Student: The target is a helix-turn-helix domain protein from Vibrio, with this sequence: MKTNEHEQQSEPLYISDEQIRDLLDISQPTLWRLTKNGGLPESISGMRGKRPYAKFKAWAIERGMMTATQFLRL

The starting nanobody, numbered sequentially along its chain, is: EVQLVESGGGLVQAGGSLRLSCAASGFTFEFYAVGWYRQAPGKQRVVVASIIAFGIIEYANSVKGRFTISRDNAKNTVYLQMNSLKPEDTAVYYCARGYVWNEKDVTSWGQGTQVTVSS

Predicted starting complex, target first:
């Protein structure tokens, strides 16, 4: 019997500061400013430069922080 | 409360120009993308243009080269300069906040302003 398990790509657990900078085309100081004042989810405690992927994605959608082209790369 | 208020619509002859404004309040304007949708009579509401917090801009293909979106964070205002207007541009134009390229992800809408382009 074929189960309904879809070959859905699992979302990553984490996204790095480097990945976010590349995706949004921003500098590290801008990334820190977004964290401090722009609501970007903070780095995970004990995992420097890594942030929760699901929270990042929710933030990006809620704020519209990516163009349509940038969203294709998520 | 979040408010988006459009202005600048009206009647214009084909080939003419209009400038739309959207005054925003009730949120940290500079940290949200904003954009414009339009809805022609009997048609679905479709995206026209967006500008994100960092100034990156995208346009629908039908308006590239004719329309220009801009924002002024000091005035909490987004603009749409519409040049070389065509009868096909006739629609109600809506200001939108959030991920503009998927209507279900827009988090706030204005009330709309009518643009009518006569032949």
């Amino acid at each position: 019997m074929k189960t309904n398990e879809h070959e859905q790509q699992s979302e990553p657990l984490y996204i790095s500061d480097e990945q976010i900078r590349d995706l949004l085309d921003i500098s590290q100081p801008t990334l820190w400013r977004l964290t401090k004042n722009g609501g970007l989810p903070e780095s995970i405690s004990g995992m420097r430069g890594k942030r929760p992927y699901a929270k990042f994605k929710a933030w990006a959608i809620e704020r519209g922080m990516m163009t349509a082209t940038q969203f294709l790369r998520l | 409360e979040v408010q988006l208020v459009e202005s600048g619509g009206g009647l214009v002859q084909a080939g003419g120009s209009l400038r739309l404004s959207c005054a925003a309040s009730g949120f940290t304007f500079e940290f949200y993308a904003v954009g414009w949708y339009r809805q022609a009579p009997g048609k679905q509401r479709v995206v026209v243009a967006s500008i994100i917090a960092f100034g990156i801009i995208e346009y629908a293909n039908s308006v590239k080269g004719r329309f220009t979106i801009s924002r002024d964070n000091a005035k909490n205002t987004v603009y749409l300069q519409m040049n070389s207007l065509k009868p096909e541009d006739t629609a109600v134009y809506y200001c939108a906040r959030g991920y503009v390229w998927n209507e279900k992800d827009v988090t706030s809408w204005g009330q709309g302003t009518q643009v009518t382009v006569s032949s």

The structures, and every verdict on whether a swap strengthens, weakens or preserves binding, are computed rather than measured.

What happens with the binder's Phe54 to Asn, in CDR2?

Tutor: It ranks far worse than the start. Phe54 lies against the target's helical Thr30 and Leu34, whereas the variant has no reliable predicted pose. A small polar amide is probably a poor substitute for the ring there.

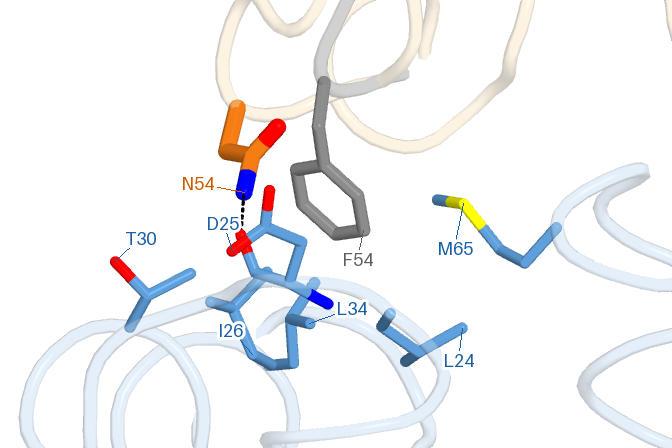
Phe54 to Asn near target Ile26, Thr30 and Leu34, with the old side chain gray, the new one orange and target residues blue. The close-ups each come from a single predicted structure, whose polar contacts are dashed; the text goes by what most predictions agree on, which may be fewer bonds.

Student: And Tyr32 to Trp, in CDR1?

Tutor: That also comes out far behind the start. Tyr32 hydrogen-bonds to target Glu62 and rests against it and Arg63. With Trp the binder cannot be placed confidently, perhaps because the ring is bulkier and lacks the hydroxyl.

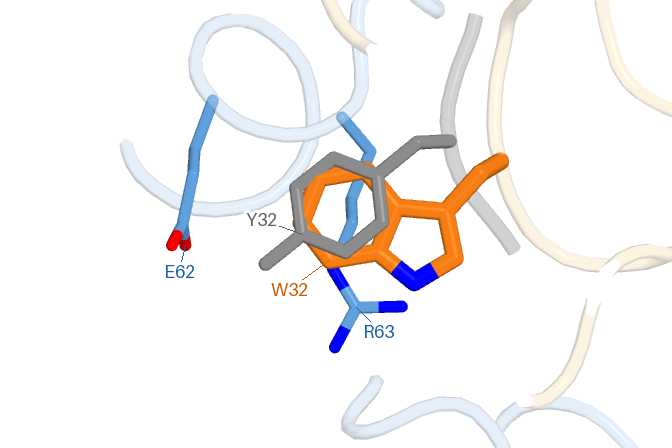
Tyr32 to Trp, beside target Glu62 and Arg63.

Student: What about Asp105 to Tyr, in CDR3?

Tutor: It ranks better and becomes the running best. Asp touches only target Ile61, while Tyr reaches Phe71 too, and an aromatic ring plausibly suits these hydrophobic residues better than a charge. Binder Ile52 also gains contact with target Met66 and Thr67, and binder Tyr99 with Met66.

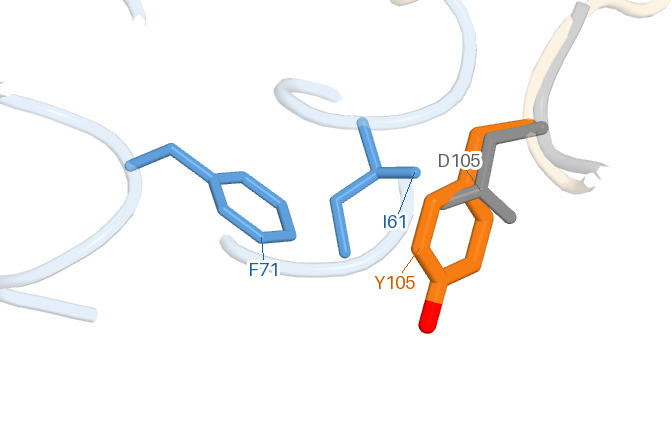
Asp105 to Tyr, with target Ile61 and Phe71.

Student: Suppose we add Ala33 to Gly in CDR1, with Ile52 to Thr and Phe54 to Asn in CDR2.

Tutor: The variant comes out ahead, so all three swaps carry forward. Gly33 keeps the backbone hydrogen bond to target Arg63 but stops packing against Gly64. Thr52 holds target Met65 and Met66 while releasing Thr67. Of the ring's target partners, here Ile26, Thr30, Leu34 and Met65, Asn54 retains only Ile26. Among other shifts, binder Glu58 gains a hydrogen bond to target Thr69. The binder may be settling differently, but this variant alone cannot credit any one swap.

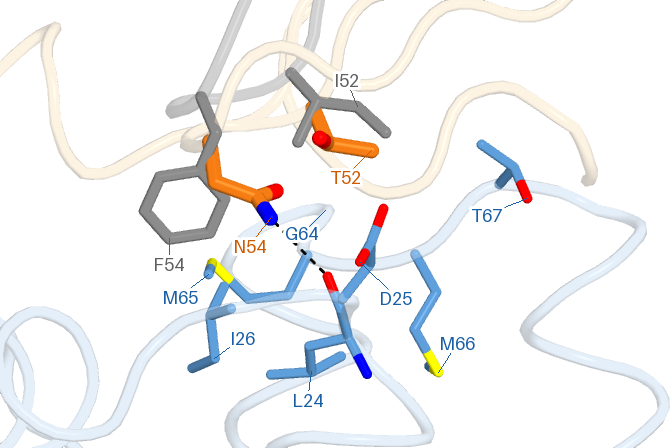
Ile52 to Thr and Phe54 to Asn, near target Ile26, Met65, Met66 and Thr67.

Student: How does Thr52 to Ala fare?

Tutor: It falls far behind the running best. Ala still touches target Met66 but loses Met65, and binder Asn54 leaves target Ile26. A lone methyl group seems too small for this space.

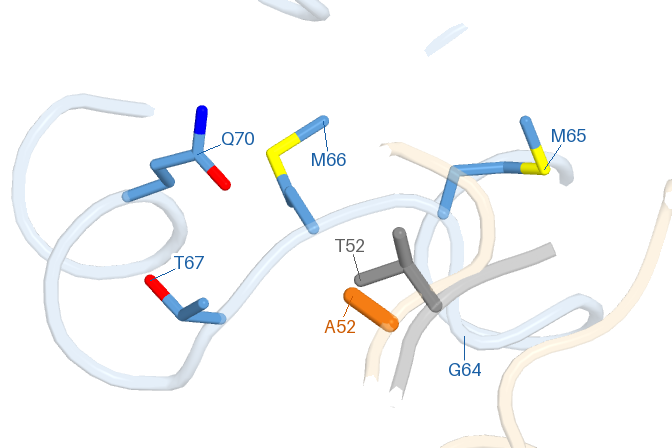
Thr52 to Ala, beside target Met65 and Met66.

Student: What of Gly33 to Glu and Thr52 to Ile, with Tyr99 to Asn in CDR3?

Tutor: Together they rank far worse, and no dependable pose emerges. Asn removes the ring lying against target Ile61, Met66, Ala68 and Phe71, Glu may crowd the backbone bond to Arg63, and Ile adds bulk by the methionines. Their effects cannot be separated.

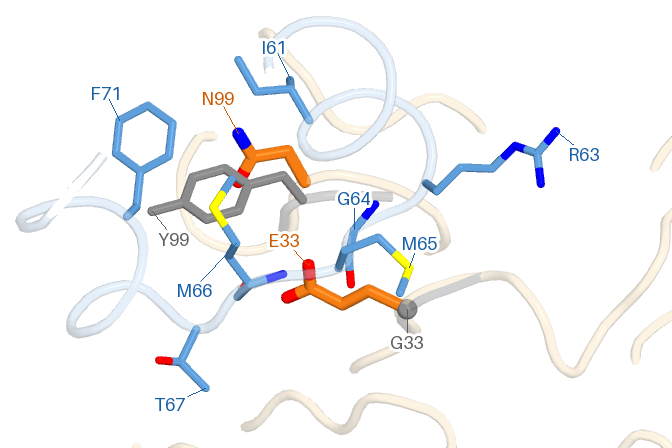
Tyr99 to Asn and Gly33 to Glu, overlaid on the earlier pose near target Ile61, Arg63 and Phe71.

Student: And Gly33 to Ala by itself?

Tutor: That ranks far worse. Ala keeps the backbone bond to target Arg63 and adds contact with Gly64, but binder Thr52 loses both target methionines and binder Glu58 loses a hydrogen bond to target Thr69. Even a methyl appears to prop the surfaces apart, so Gly33 matters in this setting.

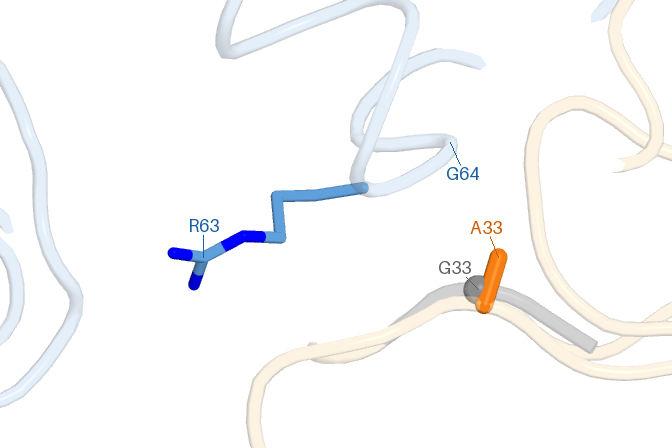
Gly33 to Ala, with target Arg63 and Gly64.

Student: What about Phe31 to Leu and Tyr32 to Ala in CDR1, plus Ile57 to Leu in CDR2?

Tutor: The prediction puts it far behind, with its placement uncertain. Phe31 normally covers target Leu34, Asn37 and Gly38, and Tyr32 leans on target Arg63, while Ile57 only grazes target Thr67. Losing the rings is the likelier cause, though neither loss is isolated.

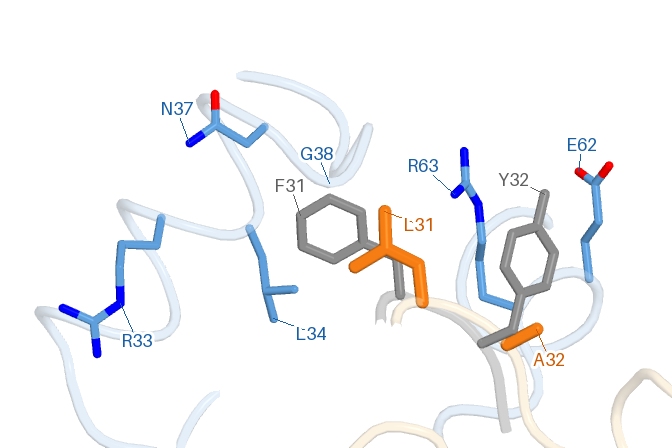
Phe31 to Leu and Tyr32 to Ala, near target Leu34, Asn37, Gly38 and Arg63.

Student: Take Glu58 to Lys in CDR2, with Tyr99 to Phe and Tyr105 to Asp.

Tutor: This combination ranks far worse and yields no trustworthy pose. Glu58 hydrogen-bonds to target Thr69 and the backbone of Ala68 and Thr69, an acceptor role Lys cannot fill. Position 99 also loses its hydroxyl, and 105 regains a charge beside target Ile61. Any of these could contribute.

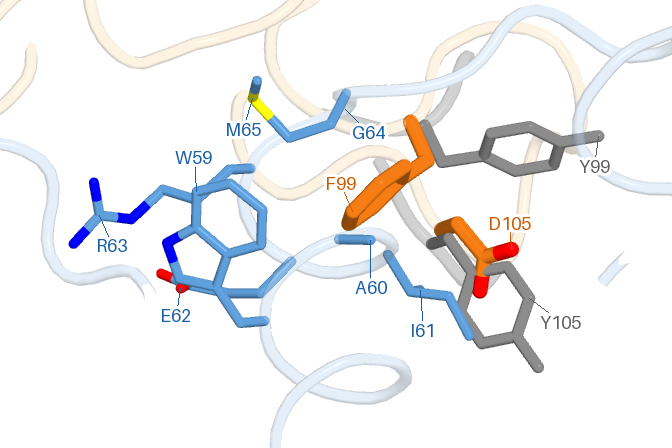
Tyr99 to Phe and Tyr105 to Asp, overlaid on the earlier pose near target Ala60, Ile61 and Glu62.

Student: How about Tyr32 to Lys, Thr52 to Phe and, in CDR3, Gly98 to Leu?

Tutor: It comes out far behind, without a convincing pose. Lys puts a positive charge where Tyr meets target Arg63. Phe may overfill Thr's place by the methionines, and Leu may not fit where Gly98 skims target Ile61, Glu62 and Gly64. These remain guesses.

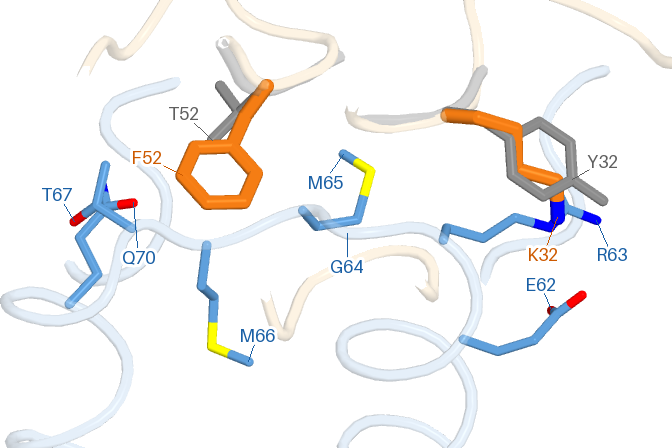
Tyr32 to Lys and Thr52 to Phe, overlaid on the earlier pose near target Arg63, Met65 and Met66.

Student: What does Gly33 to Gln do?

Tutor: It ranks far worse, and the binder has no clear placement. Gly brings its backbone right up to target Arg63, which probably leaves no room for Gln, in keeping with the Ala result.

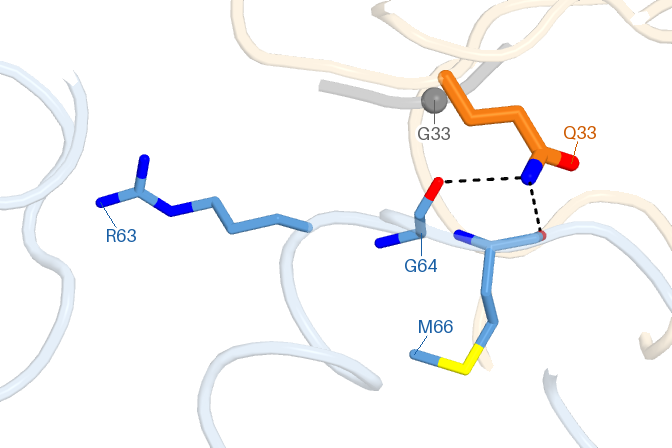
Gly33 to Gln, beside target Arg63, Gly64 and Met66.

Student: And Phe31 to Asn, Gly33 to His and Gly98 to Ile together?

Tutor: They land far behind, with no reliable complex to inspect. The ring against target Leu34 goes, and two glycines near the target's Ile61 to Gly64 stretch become bulky. Lost packing and crowding are both plausible.

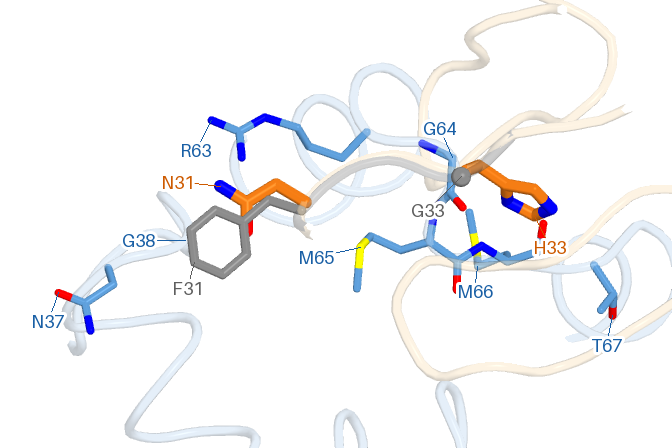
Phe31 to Asn and Gly33 to His, overlaid on the earlier pose near target Asn37, Gly38 and Arg63.

Student: How does Tyr99 to Lys rank?

Tutor: Far worse. Tyr sits against target Ile61, Met66, Ala68 and Phe71, whereas the Lys variant's pose is unresolved. A flexible, charged chain presumably matches that nonpolar patch poorly.

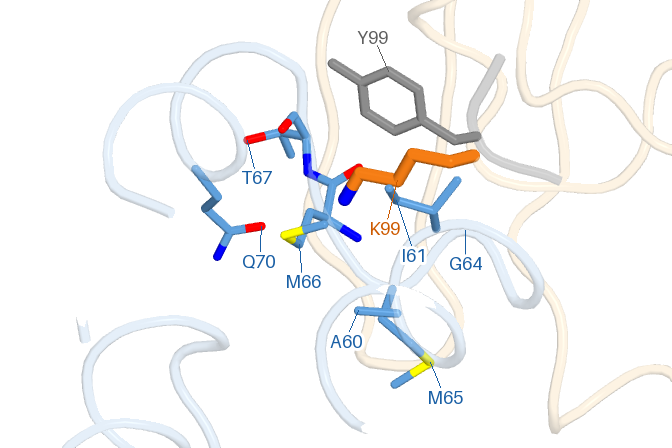
Tyr99 to Lys, overlaid on the earlier pose near target Ile61 and Met66.

Student: What happens with Asn54 to Phe?

Tutor: It comes out ahead and is the new running best. Asn touches just target Ile26, while Phe spreads across Leu24, Ile26, Thr30, Leu34 and Met65, probably burying more hydrophobic surface. Phe beats Asn in both direct comparisons, so the earlier triple swap likely advances despite its Asn.

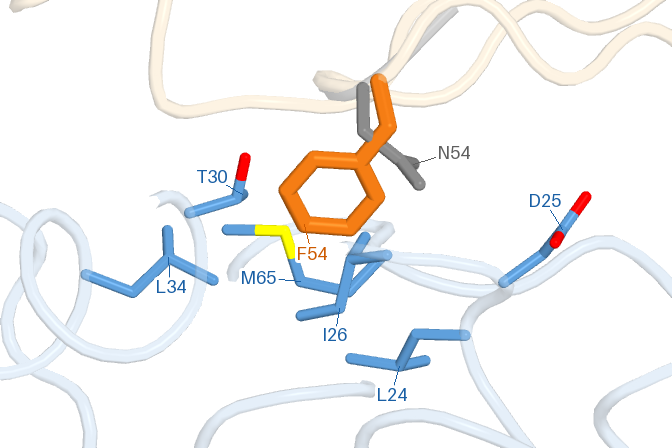
Asn54 to Phe, among target Leu24, Ile26, Thr30, Leu34 and Met65.

Student: From there, what about Tyr32 to His, Glu58 to Thr and Tyr99 to Phe?

Tutor: That variant ranks far worse. His32 still touches target Arg63 but loses the hydrogen bond Tyr makes to it in the running best. Thr58 has no stable contact, giving up Glu's bonds to target Ala68 and Thr69. Phe99 keeps target Ala68 and Phe71 but trades Ile61, backbone bond included, for Met66 and Thr67. The lost hydrogen bonds may share the blame.

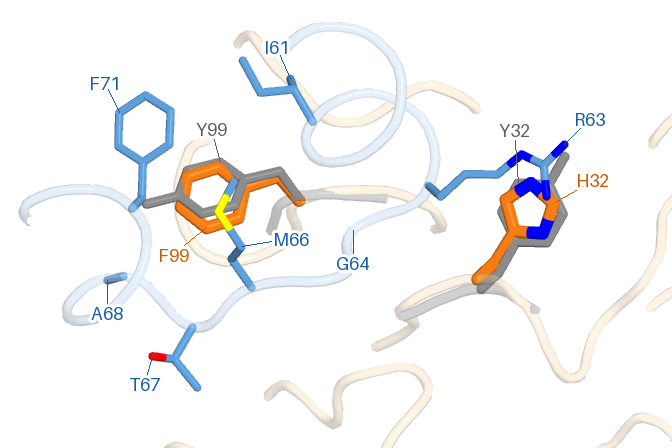
Tyr99 to Phe and Tyr32 to His, with target Ile61, Arg63, Ala68 and Phe71.

Student: And Tyr105 to Arg?

Tutor: It drops far behind. Arg touches target Ile61 as Tyr does, but binder Tyr99 loses its backbone bond to that residue. Like Asp, it may be too polar for this spot.

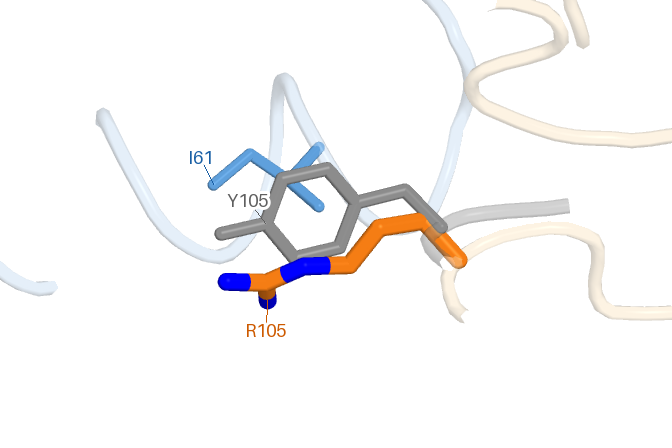
Tyr105 to Arg, beside target Ile61.

Student: What about Thr107 to Arg, further along CDR3?

Tutor: It ranks worse. Thr only brushes target Glu62, and Arg forms no lasting contact despite its complementary charge. The contacts do not explain the decline.

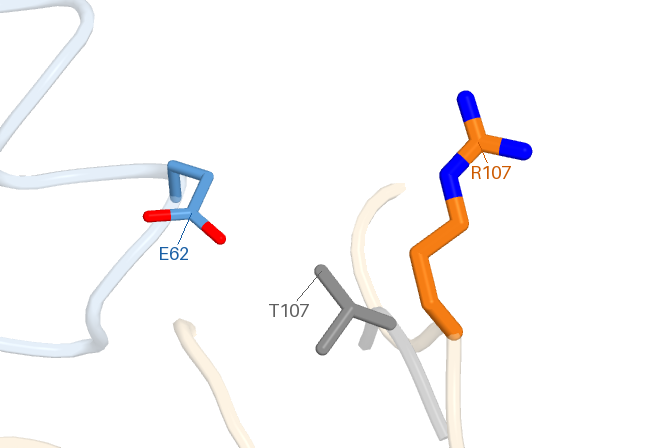
Thr107 to Arg, near target Glu62.

Student: How does Tyr99 to Glu compare?

Tutor: It comes out far behind. Glu preserves the packing and backbone bond with target Ile61 but loses Ala68 and Phe71. Binder Glu58 also loses its bonds to target Thr69, and binder Phe54 leaves target Thr30. The backbone bond apparently cannot make up for a charge replacing the ring.

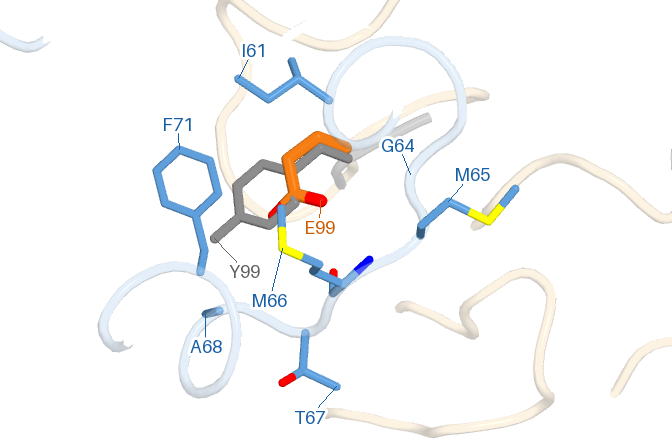
Tyr99 to Glu, with target Ile61, Ala68 and Phe71.

Student: And Ile56 to Asn, in CDR2?

Tutor: It ranks about level, and the running best keeps Ile. Packing against target Thr67 gives way to glancing contacts with Leu24, Thr67 and Gln70, suggesting that this position contributes little.

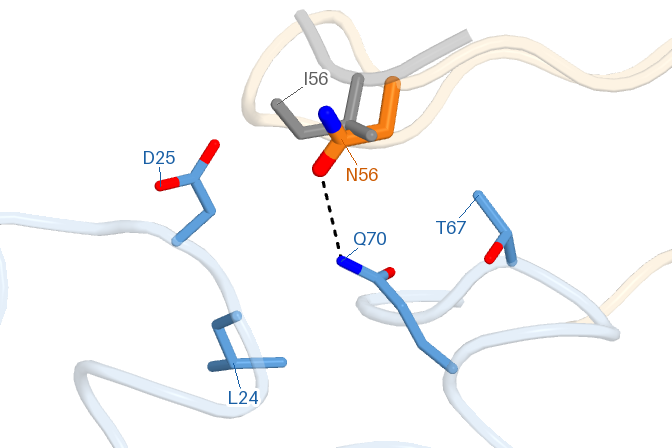
Ile56 to Asn, near target Leu24, Thr67 and Gln70.

Student: Which design is best overall?

Tutor: The one carrying Ala33 to Gly, Ile52 to Thr and Asp105 to Tyr, with Phe at 54. It ranks far better than the start, and its predicted interface is confident. Its sequence is: EVQLVESGGGLVQAGGSLRLSCAASGFTFEFYGVGWYRQAPGKQRVVVASITAFGIIEYANSVKGRFTISRDNAKNTVYLQMNSLKPEDTAVYYCARGYVWNEKYVTSWGQGTQVTVSS

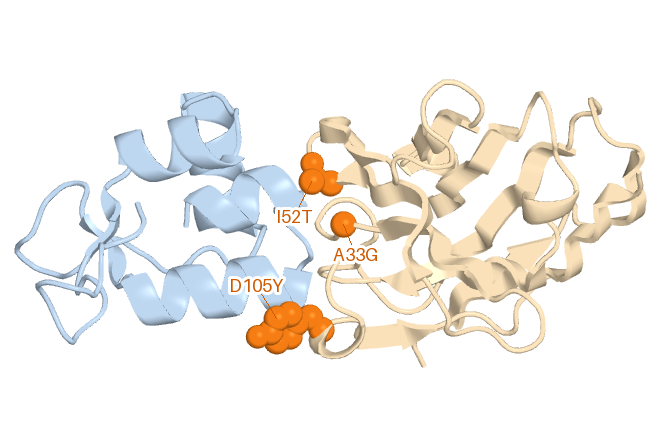
The whole final complex, with the target pale blue, the binder pale orange and side chains that differ from the start as orange spheres.

Student: So what does this target want from a binder?

Tutor: The predictions favor aromatic rings on its hydrophobic patches: Phe54 against target Leu24, Ile26, Leu34 and Met65, Tyr99 against target Ile61, Ala68 and Phe71, and Tyr105 beside that same Ile61. Phe31 covers target Leu34 too, although it is never swapped alone.

They also favor a close fit along the target's Arg63 to Thr69 stretch. There, binder Gly33 bonds backbone to backbone, Tyr32 packs against and hydrogen-bonds to the arginine, and a modest Thr52 meets the methionines. Binder Glu58 supplies hydrogen bonds at the far end, though its role is not isolated either.

By these rankings, the things to avoid are a side chain at binder position 33, Trp at 32, Ala at 52, Asn at 54, charges at 99 or 105, and Arg at 107. Bulk at 98 is suspect only from combined swaps, while 56 accepts Asn with little predicted change.